# Side-chain replacements in a nanobody designed against a DUF4440 domain protein

The target is a DUF4440 domain-containing protein from Xanthomonadales.

Target sequence: MTTRAEILELERAFWQAMVDQQPTKAAALLPEKASMVSMYGVHHFSPAEYVAMAEQGTARVTGFSFSDEEVFFPIDDVAILTYKVRQNFEVDGKPQEMICFDSTTWAKRDGKWLAAAHTETPAQQGKPA

Starting nanobody, numbered sequentially rather than by an antibody scheme: QVQLQESGGGLVQAGGSLRLSCAGSGRTFSIYPIAWFRQAPGKEREFVSSISSDSGSIVYRDSVKGRFTIARDNAANAVYLQMNSLKPEDTAVYYCAAVKVYVDALYWGQGTQVTVSS

Structure prediction before any mutation:
């Protein structure tokens, strides 16, 4: 039985791979079609597309802290994680911080959990990072 | 790194039209969602419009809906903002930005000035 703690470890592994600038490790947690929903609309991407985007050198996550984490399993092979994140990142070398409400839908296929859908909503109205 | 270059700004009379272009380097441009923002003197930068990589998701700020049209041509590595029925309140520096997925971080272009005279 997959537990709440295991799903949280997977989400942290994704974020830590971003902090560590190891996009192939993050992409290993993605299915062939993943989605992102945010104030900028709906976007679909593959692991290869994720790696290509992440290898641009001027915007990177430098730290993160989760709070208010909740996980539920609507069915055994699907986990929905919701959380608040304080994220630190750099754009063109300038540090920034943003607080968001995030969700990730993790789906299990062939014994492996994959981050199928991610949403992010800023805790503050509509301002760009 | 992804590099963005805006063009097409200028001086135009109220009621006129301009077409802005956002050109990107390399094939990685075509996989990014692209957004337009604008910043008037003394004001915060504000969202104008966005388009997903496959053009399937398009968002407009309410004040430009019906006047502005965003489109993309991935073969040309470009996104366009057609601005019709321009008003003096549309005067601003317009920026395009590439949206990093999984987090809401933006890669900004240099900006292009749009000035709408009354």
């Amino acid at each position: 039985m997959t537990t709440r703690a295991e799903i949280l470890e997977l989400e942290r592994a994704f974020w830590q791979a971003m902090v560590d600038q190891q996009p192939t490790k993050a992409a290993a947690l993605l299915p062939e079609k993943a989605s992102m929903v945010s104030m900028y609309g709906v976007h679909h991407f593959s692991p290869a597309e994720y790696v290509a985007m992440a290898e641009q050198g001027t915007a990177r996550v430098t730290g993160f802290s989760f709070s208010d984490e909740e996980v539920f399993f609507p069915i055994d092979d699907v986990a929905i994680l919701t959380y608040k994140v304080r994220q630190n990142f750099e754009v063109d070398g300038k540090p920034q911080e943003m607080i968001c409400f995030d969700s990730t839908t993790w789906a299990k296929r062939d014994g492996k959990w994959l981050a199928a859908a991610h949403t992010e909503t800023p805790a503050q109205q509509g301002k760009p990072a | 790194q992804v590099q963005l270059q805006e063009s097409g700004g200028g001086l135009v009379q109220a009621g006129g039209s301009l077409r802005l272009s956002c050109a990107g380097s390399g094939r990685t441009f075509s996989i990014y969602p692209i957004a337009w923002f604008r910043q008037a003197p003394g004001k915060e930068r504000e969202f104008v419009s966005s388009i997903s990589s496959d053009s399937g998701s398009i968002v407009y700020r309410d004040s430009v809906k019906g006047r502005f049209t965003i489109a993309r041509d991935n073969a040309a590595n470009a996104v366009y903002l057609q601005m019709n029925s321009l008003k003096p309140e549309d005067t601003a520096v317009y920026y395009c930005a590439a949206v990093k997925v999984y987090v809401d971080a933006l890669y900004w272009g240099q900006g292009t000035q749009v000035t709408v005279s009354s």

All structures and changes in binding described here are computational predictions, not experimental observations.

## 1. Y32F + Y102W

With Y32F + Y102W, the candidate ranks higher than the starting nanobody and becomes the working design. In CDR3, W102 gives up the tyrosine's hydrogen bonds to target E11 and T104, but keeps its contacts with F14, W15, M18 and H118 and adds A115. In CDR1, F32 stays against target M53 and Q56 without the hydrogen bond to the M53 backbone. Nonpolar bulk may matter more here than hydroxyl groups, although the two effects are not separated.

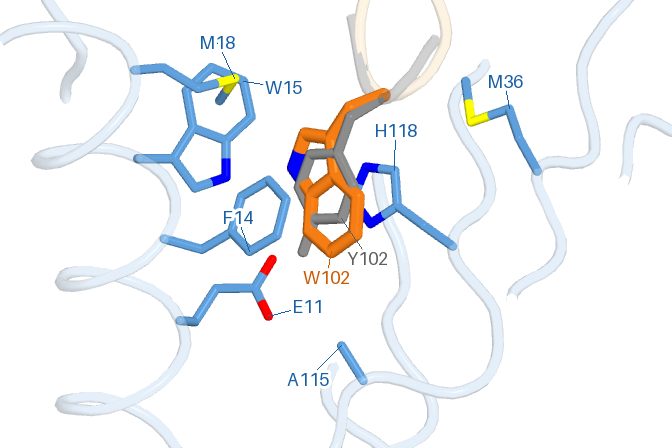
Y102W, with the old side chain in gray, the new one in orange and target residues, including F14, W15, M18 and H118, in blue. The close-ups each come from a single predicted structure, whose polar contacts are dashed; the discussion ignores those that don't recur across predictions.

## 2. S50T

S50T ranks lower than the working design. In CDR2, serine lies against target Y40 and hydrogen-bonds to its backbone, whereas threonine loses the bond and only grazes this loop. The added methyl group probably disturbs a close fit.

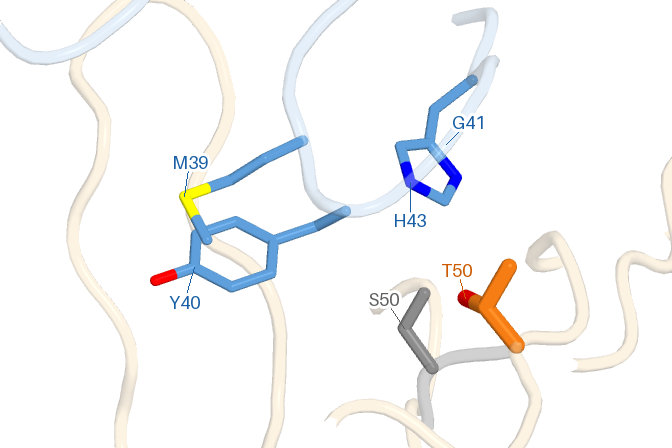
S50T beside target M39, Y40, G41 and H43.

## 3. I31A + W102R + L106Q

The combination I31A + W102R + L106Q is far inferior by the score. No reliable binding arrangement is predicted, so the new contacts are unknown. Binder I31 previously met target A52 and M53, while L106 made little contact. Placing a charge in the largely nonpolar site of W102 is a plausible, untested cause.

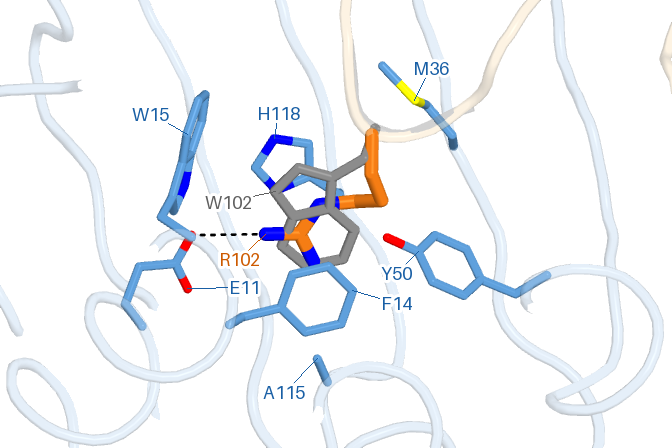
W102R with target E11, F14, W15 and H118.

## 4. S57D

S57D alone ranks far lower. The CDR2 serine rests against target V42 and hydrogen-bonds to its backbone, while aspartate loses the bond and nearly all contact. A carboxylate is costly to desolvate and cannot donate a hydrogen bond, which may make it unsuitable beside this strand.

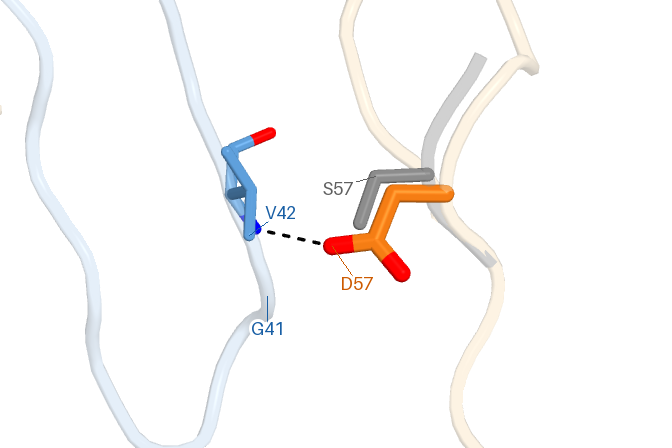
S57D beside target G41 and V42.

## 5. T28S + S52D + S57N

T28S + S52D + S57N gives a candidate far inferior by the score. Binder S28 still touches target Q56, D52 moves against H43, and N57 preserves the hydrogen bond to the V42 backbone. Although binder V101 loses target M36, the contacts do not explain so large a drop.

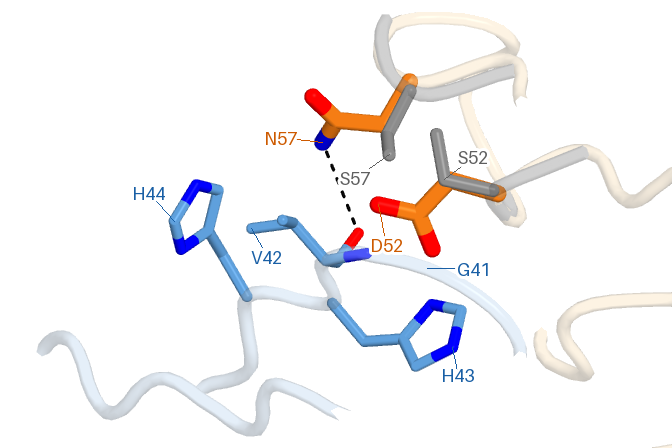
S57N and S52D beside target V42, H43 and H44.

## 6. I31L

I31L ranks higher and is carried forward. In CDR1, leucine keeps the contact with target M53, exchanges A52 for E49 and forms a backbone hydrogen bond to H43. Moving the side-chain branch away from the backbone may seat the loop better against the target helix.

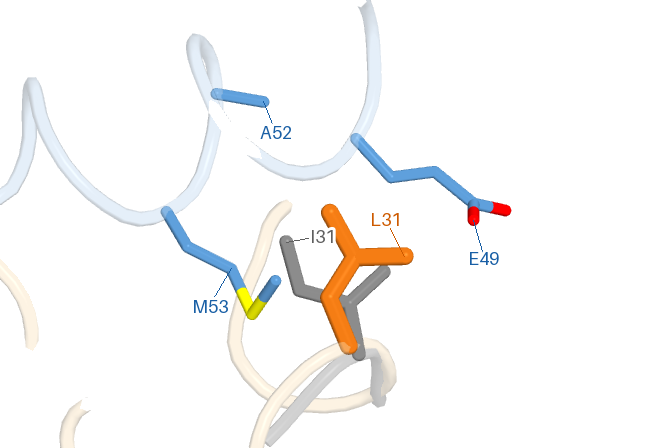
I31L with target E49, A52 and M53.

## 7. G56R + D104S + A105L

G56R + D104S + A105L is superior by the score and becomes the working design. In CDR3, D104 hydrogen-bonded to target S38 but sat near the like charge of E120. Serine loses the S38 bond and keeps the backbone bond to E120, presumably relieving repulsion. Binder L105 offers target F89 more nonpolar surface than alanine did, while binder position 56 has no persistent contact before or after. Individual contributions are unresolved.

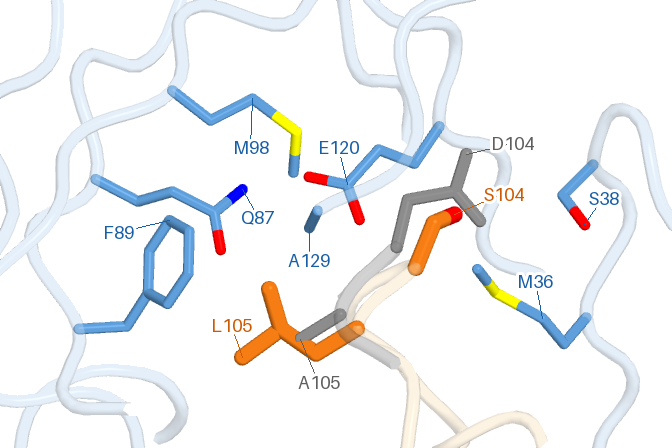
D104S and A105L with target S38, F89 and E120.

## 8. V59L + Y107G

The pair V59L + Y107G ranks lower. In CDR2, leucine reaches target Y40 and G41 more fully than valine did. In CDR3, however, glycine removes a ring that covered target Q56 through A59, along with hydrogen bonds to the Q56 and A59 backbones. That loss probably outweighs any gain.

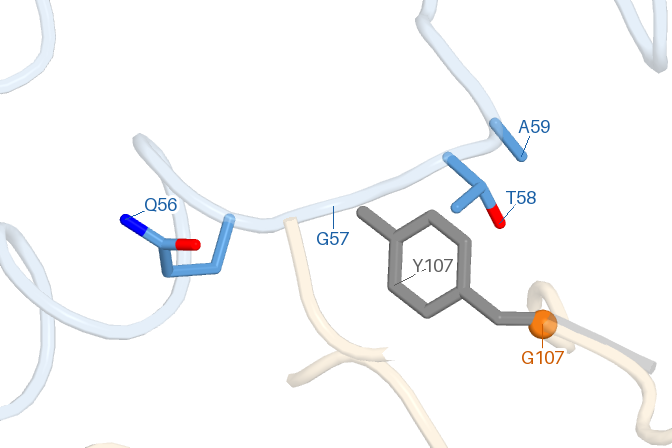
Y107G beside target Q56, G57, T58 and A59.

## 9. F32Y + A35P + S57N

After F32Y + A35P + S57N, the candidate ranks far lower. Binder Y32 regains its hydrogen bond to the target M53 backbone but loses Q56, as does framework V2. Binder P35 largely withdraws from target Y40, and N57 touches V42 without the serine's hydrogen bond. Proline may also distort the nanobody strand, but no single cause is isolated.

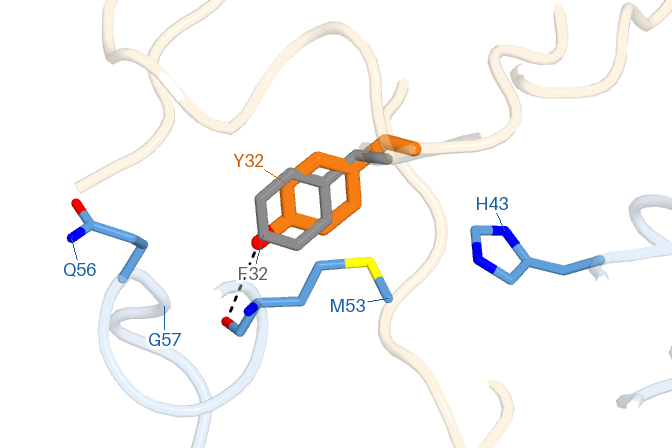
F32Y with target H43, M53 and Q56.

## 10. S50M + Y107Q

S50M + Y107Q is far inferior by the score. Binder M50 touches target Y40 but has no hydroxyl to bond with its backbone. Binder Q107 reaches target G57 and bonds to the T58 backbone, yet loses the tyrosine's contacts with Q56 and A59. Weaker engagement of both target loops could account for the drop.

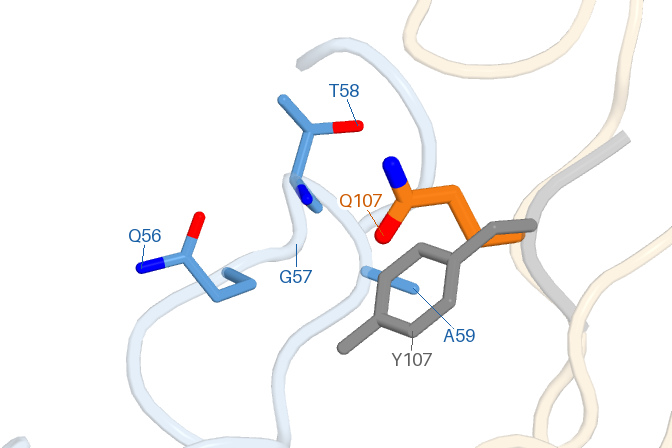
Y107Q beside target Q56, G57, T58 and A59.

## 11. F32Y + V99A + L105I

The candidate carrying F32Y + V99A + L105I ranks far lower. Binder Y32 again bonds to the target M53 backbone and loses Q56, and the nanobody's N-terminus loses its hydrogen bonds to Q56. In CDR3, A99 and I105 retain target Y40 and F89, respectively, though perhaps with a poorer fit.

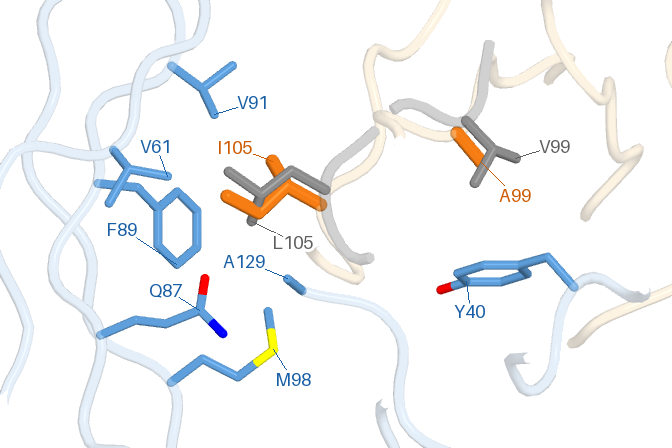
L105I and V99A with target Y40, F89 and V91.

## 12. S53H + V103I

By the score, S53H + V103I is inferior to the working design. In CDR2, histidine exchanges a marginal contact with target H43 for one with H44. In CDR3, I103 meets the same target W15, M18 and V61 as valine. The contacts offer no clear explanation.

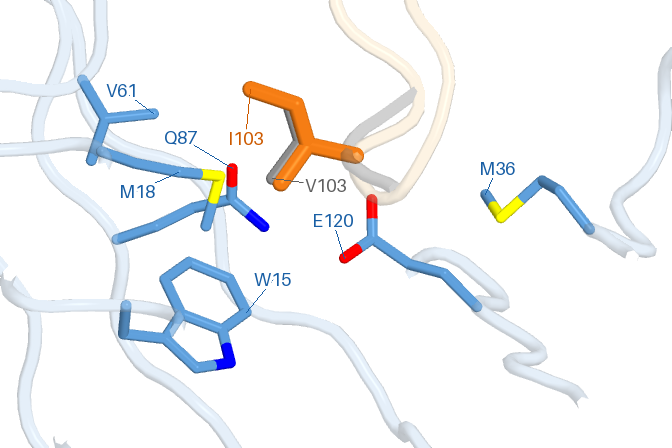
V103I with target W15, M18 and V61.

## 13. L31F + K100G + L106R

L31F + K100G + L106R ranks higher and is adopted as the working design. Binder F31 spans target E49, A52 and M53, covering more of the helix than leucine did. Binder L106 lay against target Y40 and P128, whereas the long, polar arginine hydrogen-bonds to Y40 and the A129 backbone. K100G removes a CDR3 side chain that scarcely met the target. Any of these changes may contribute.

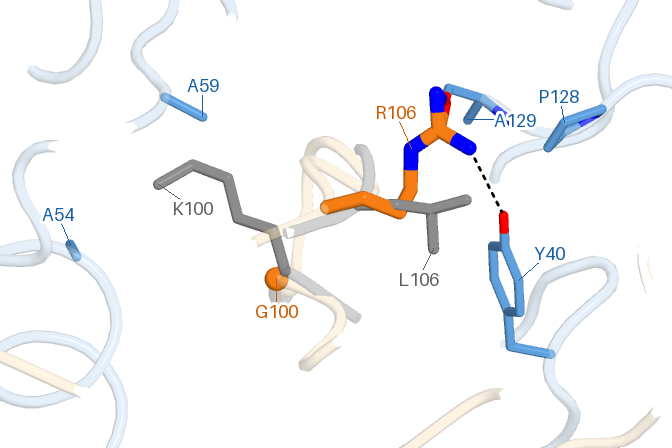
L106R and K100G with target Y40, A59, P128 and A129.

## 14. P33A + S104K + R106M

P33A + S104K + R106M proves far inferior by the score. In CDR1, alanine loses most of the proline's contact with target H43. Binder K104 extends to target M98 and P122 and loses the serine's hydrogen bonds to E120, forming no salt bridge in their place. Binder M106 touches target Y40 but makes neither of the arginine's bonds.

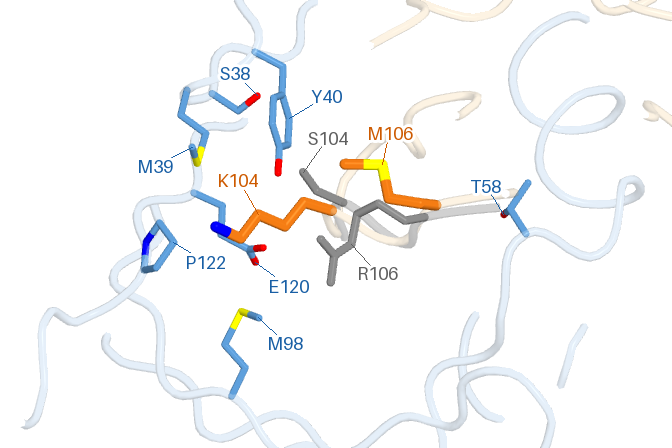
S104K and R106M with target Y40, M98, E120 and P122.

## 15. P33L

P33L ranks about level with the working design and is not retained. Leucine keeps target H43 and adds Y40, while framework F37 and F47 lose target P128 and M39, respectively. Gains and losses may cancel, and proline itself appears dispensable.

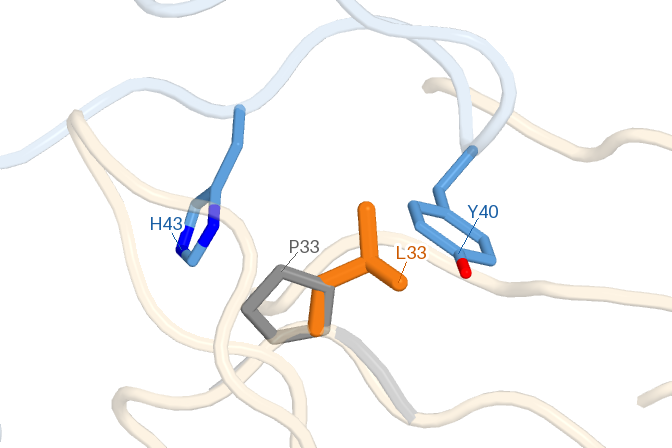
P33L with target Y40 and H43.

## 16. R56G + V101P + L105I

With R56G + V101P + L105I, the candidate ranks lower. In CDR3, P101 keeps target F45, Y50 and M53 but loses M36 and H43. Neighboring W102 loses its backbone hydrogen bond to target H118, suggesting that proline reshapes the loop. Binder I105 keeps target A59 and F89 but loses R60, and binder position 56 remains without a lasting contact.

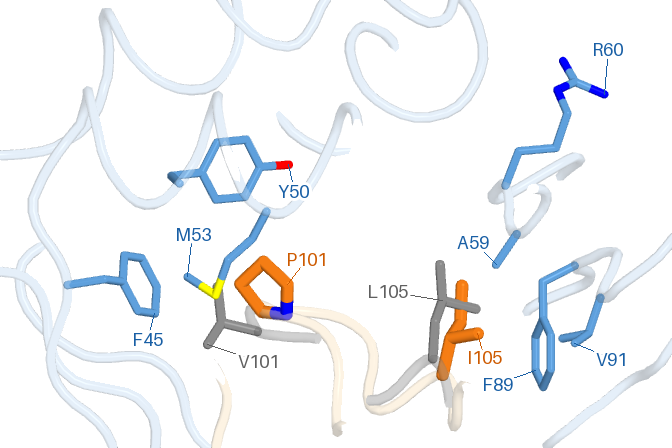
V101P and L105I with target F45, Y50, M53, R60 and F89.

## 17. P33G + R106L

P33G + R106L ranks far lower. Binder G33 hardly reaches target H43, and L106 returns to target Y40 and P128 without the arginine's hydrogen bonds. As in candidate 14, a smaller residue 33 accompanies the loss of R106, so their effects cannot be distinguished.

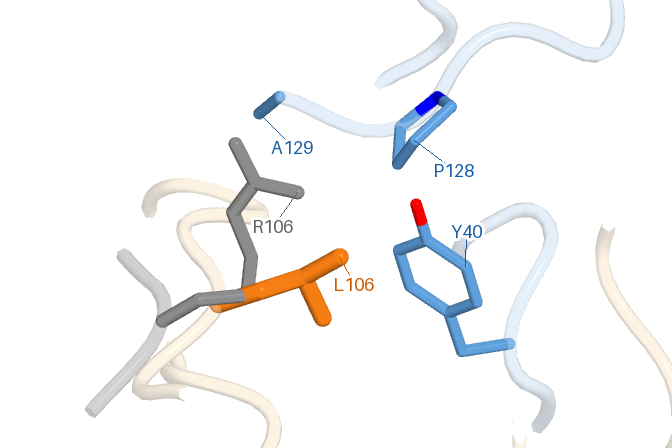
R106L with target Y40, P128 and A129.

## 18. V59K + W102Y + V103Y

V59K + W102Y + V103Y is far inferior by the score, and the complex cannot be modelled with confidence. Binder V59 was only marginally in contact, and tyrosine at 102 was accommodated in the starting nanobody. Crowding by Y103, where valine fitted against target W15, M18 and V61, is therefore one possibility.

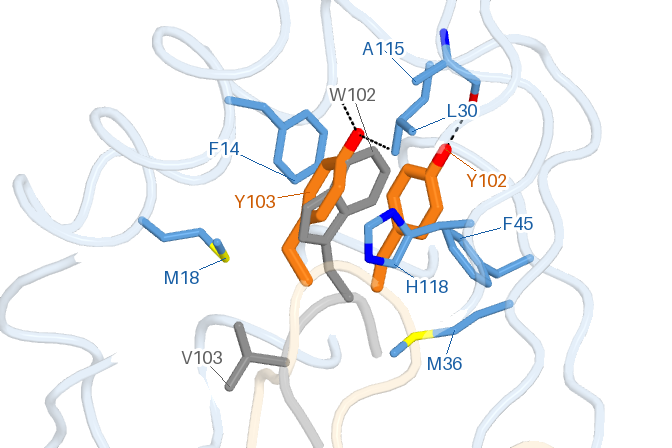
W102Y and V103Y with target F14, M18, M36 and H118.

## Final design and what the predictions favor

The best design is candidate 13, which carries I31F + Y32F + G56R + K100G + Y102W + D104S + A105L + L106R relative to the start. It ranks far higher than the starting nanobody, and its interface is predicted with confidence.

Final sequence: QVQLQESGGGLVQAGGSLRLSCAGSGRTFSFFPIAWFRQAPGKEREFVSSISSDSRSIVYRDSVKGRFTIARDNAANAVYLQMNSLKPEDTAVYYCAAVGVWVSLRYWGQGTQVTVSS

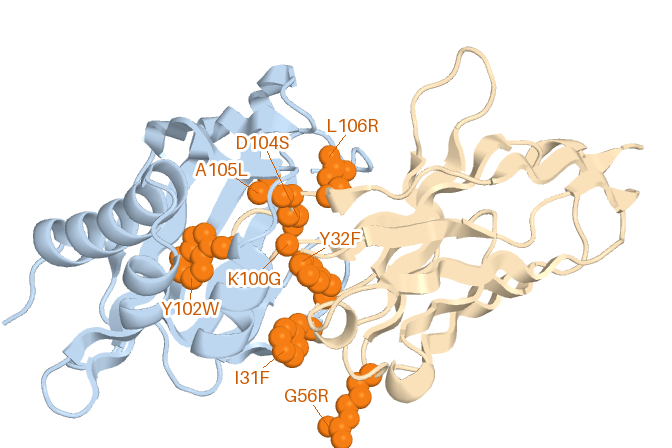
The final complex, with the target in pale blue, the binder in pale orange and side chains that differ from the start as orange spheres.

The predictions favor a nonpolar CDR3 core. Binder W102 lies among target F14, W15, M18 and H118, flanked by compact valines at 101 and 103, while L105 meets target F89. Around this core, the preferred binder residues are a small, neutral serine at 104 near target E120, arginine at 106 bonding to Y40 and A129, and tyrosine at 107 covering the Q56 loop. In CDR1, phenylalanines at 31 and 32 cover target M53, and either proline or leucine at 33 meets H43. In CDR2, serines at 50 and 57 bond to the target backbone at Y40 and V42.

The clearest replacements to avoid are S50T and S57D, each unfavorable on its own. Evidence from combined replacements also argues, less directly, against charge at binder positions 102 or 104, proline at 101, a bulky ring at 103, smaller side chains at 33, and the loss of R106 or Y107.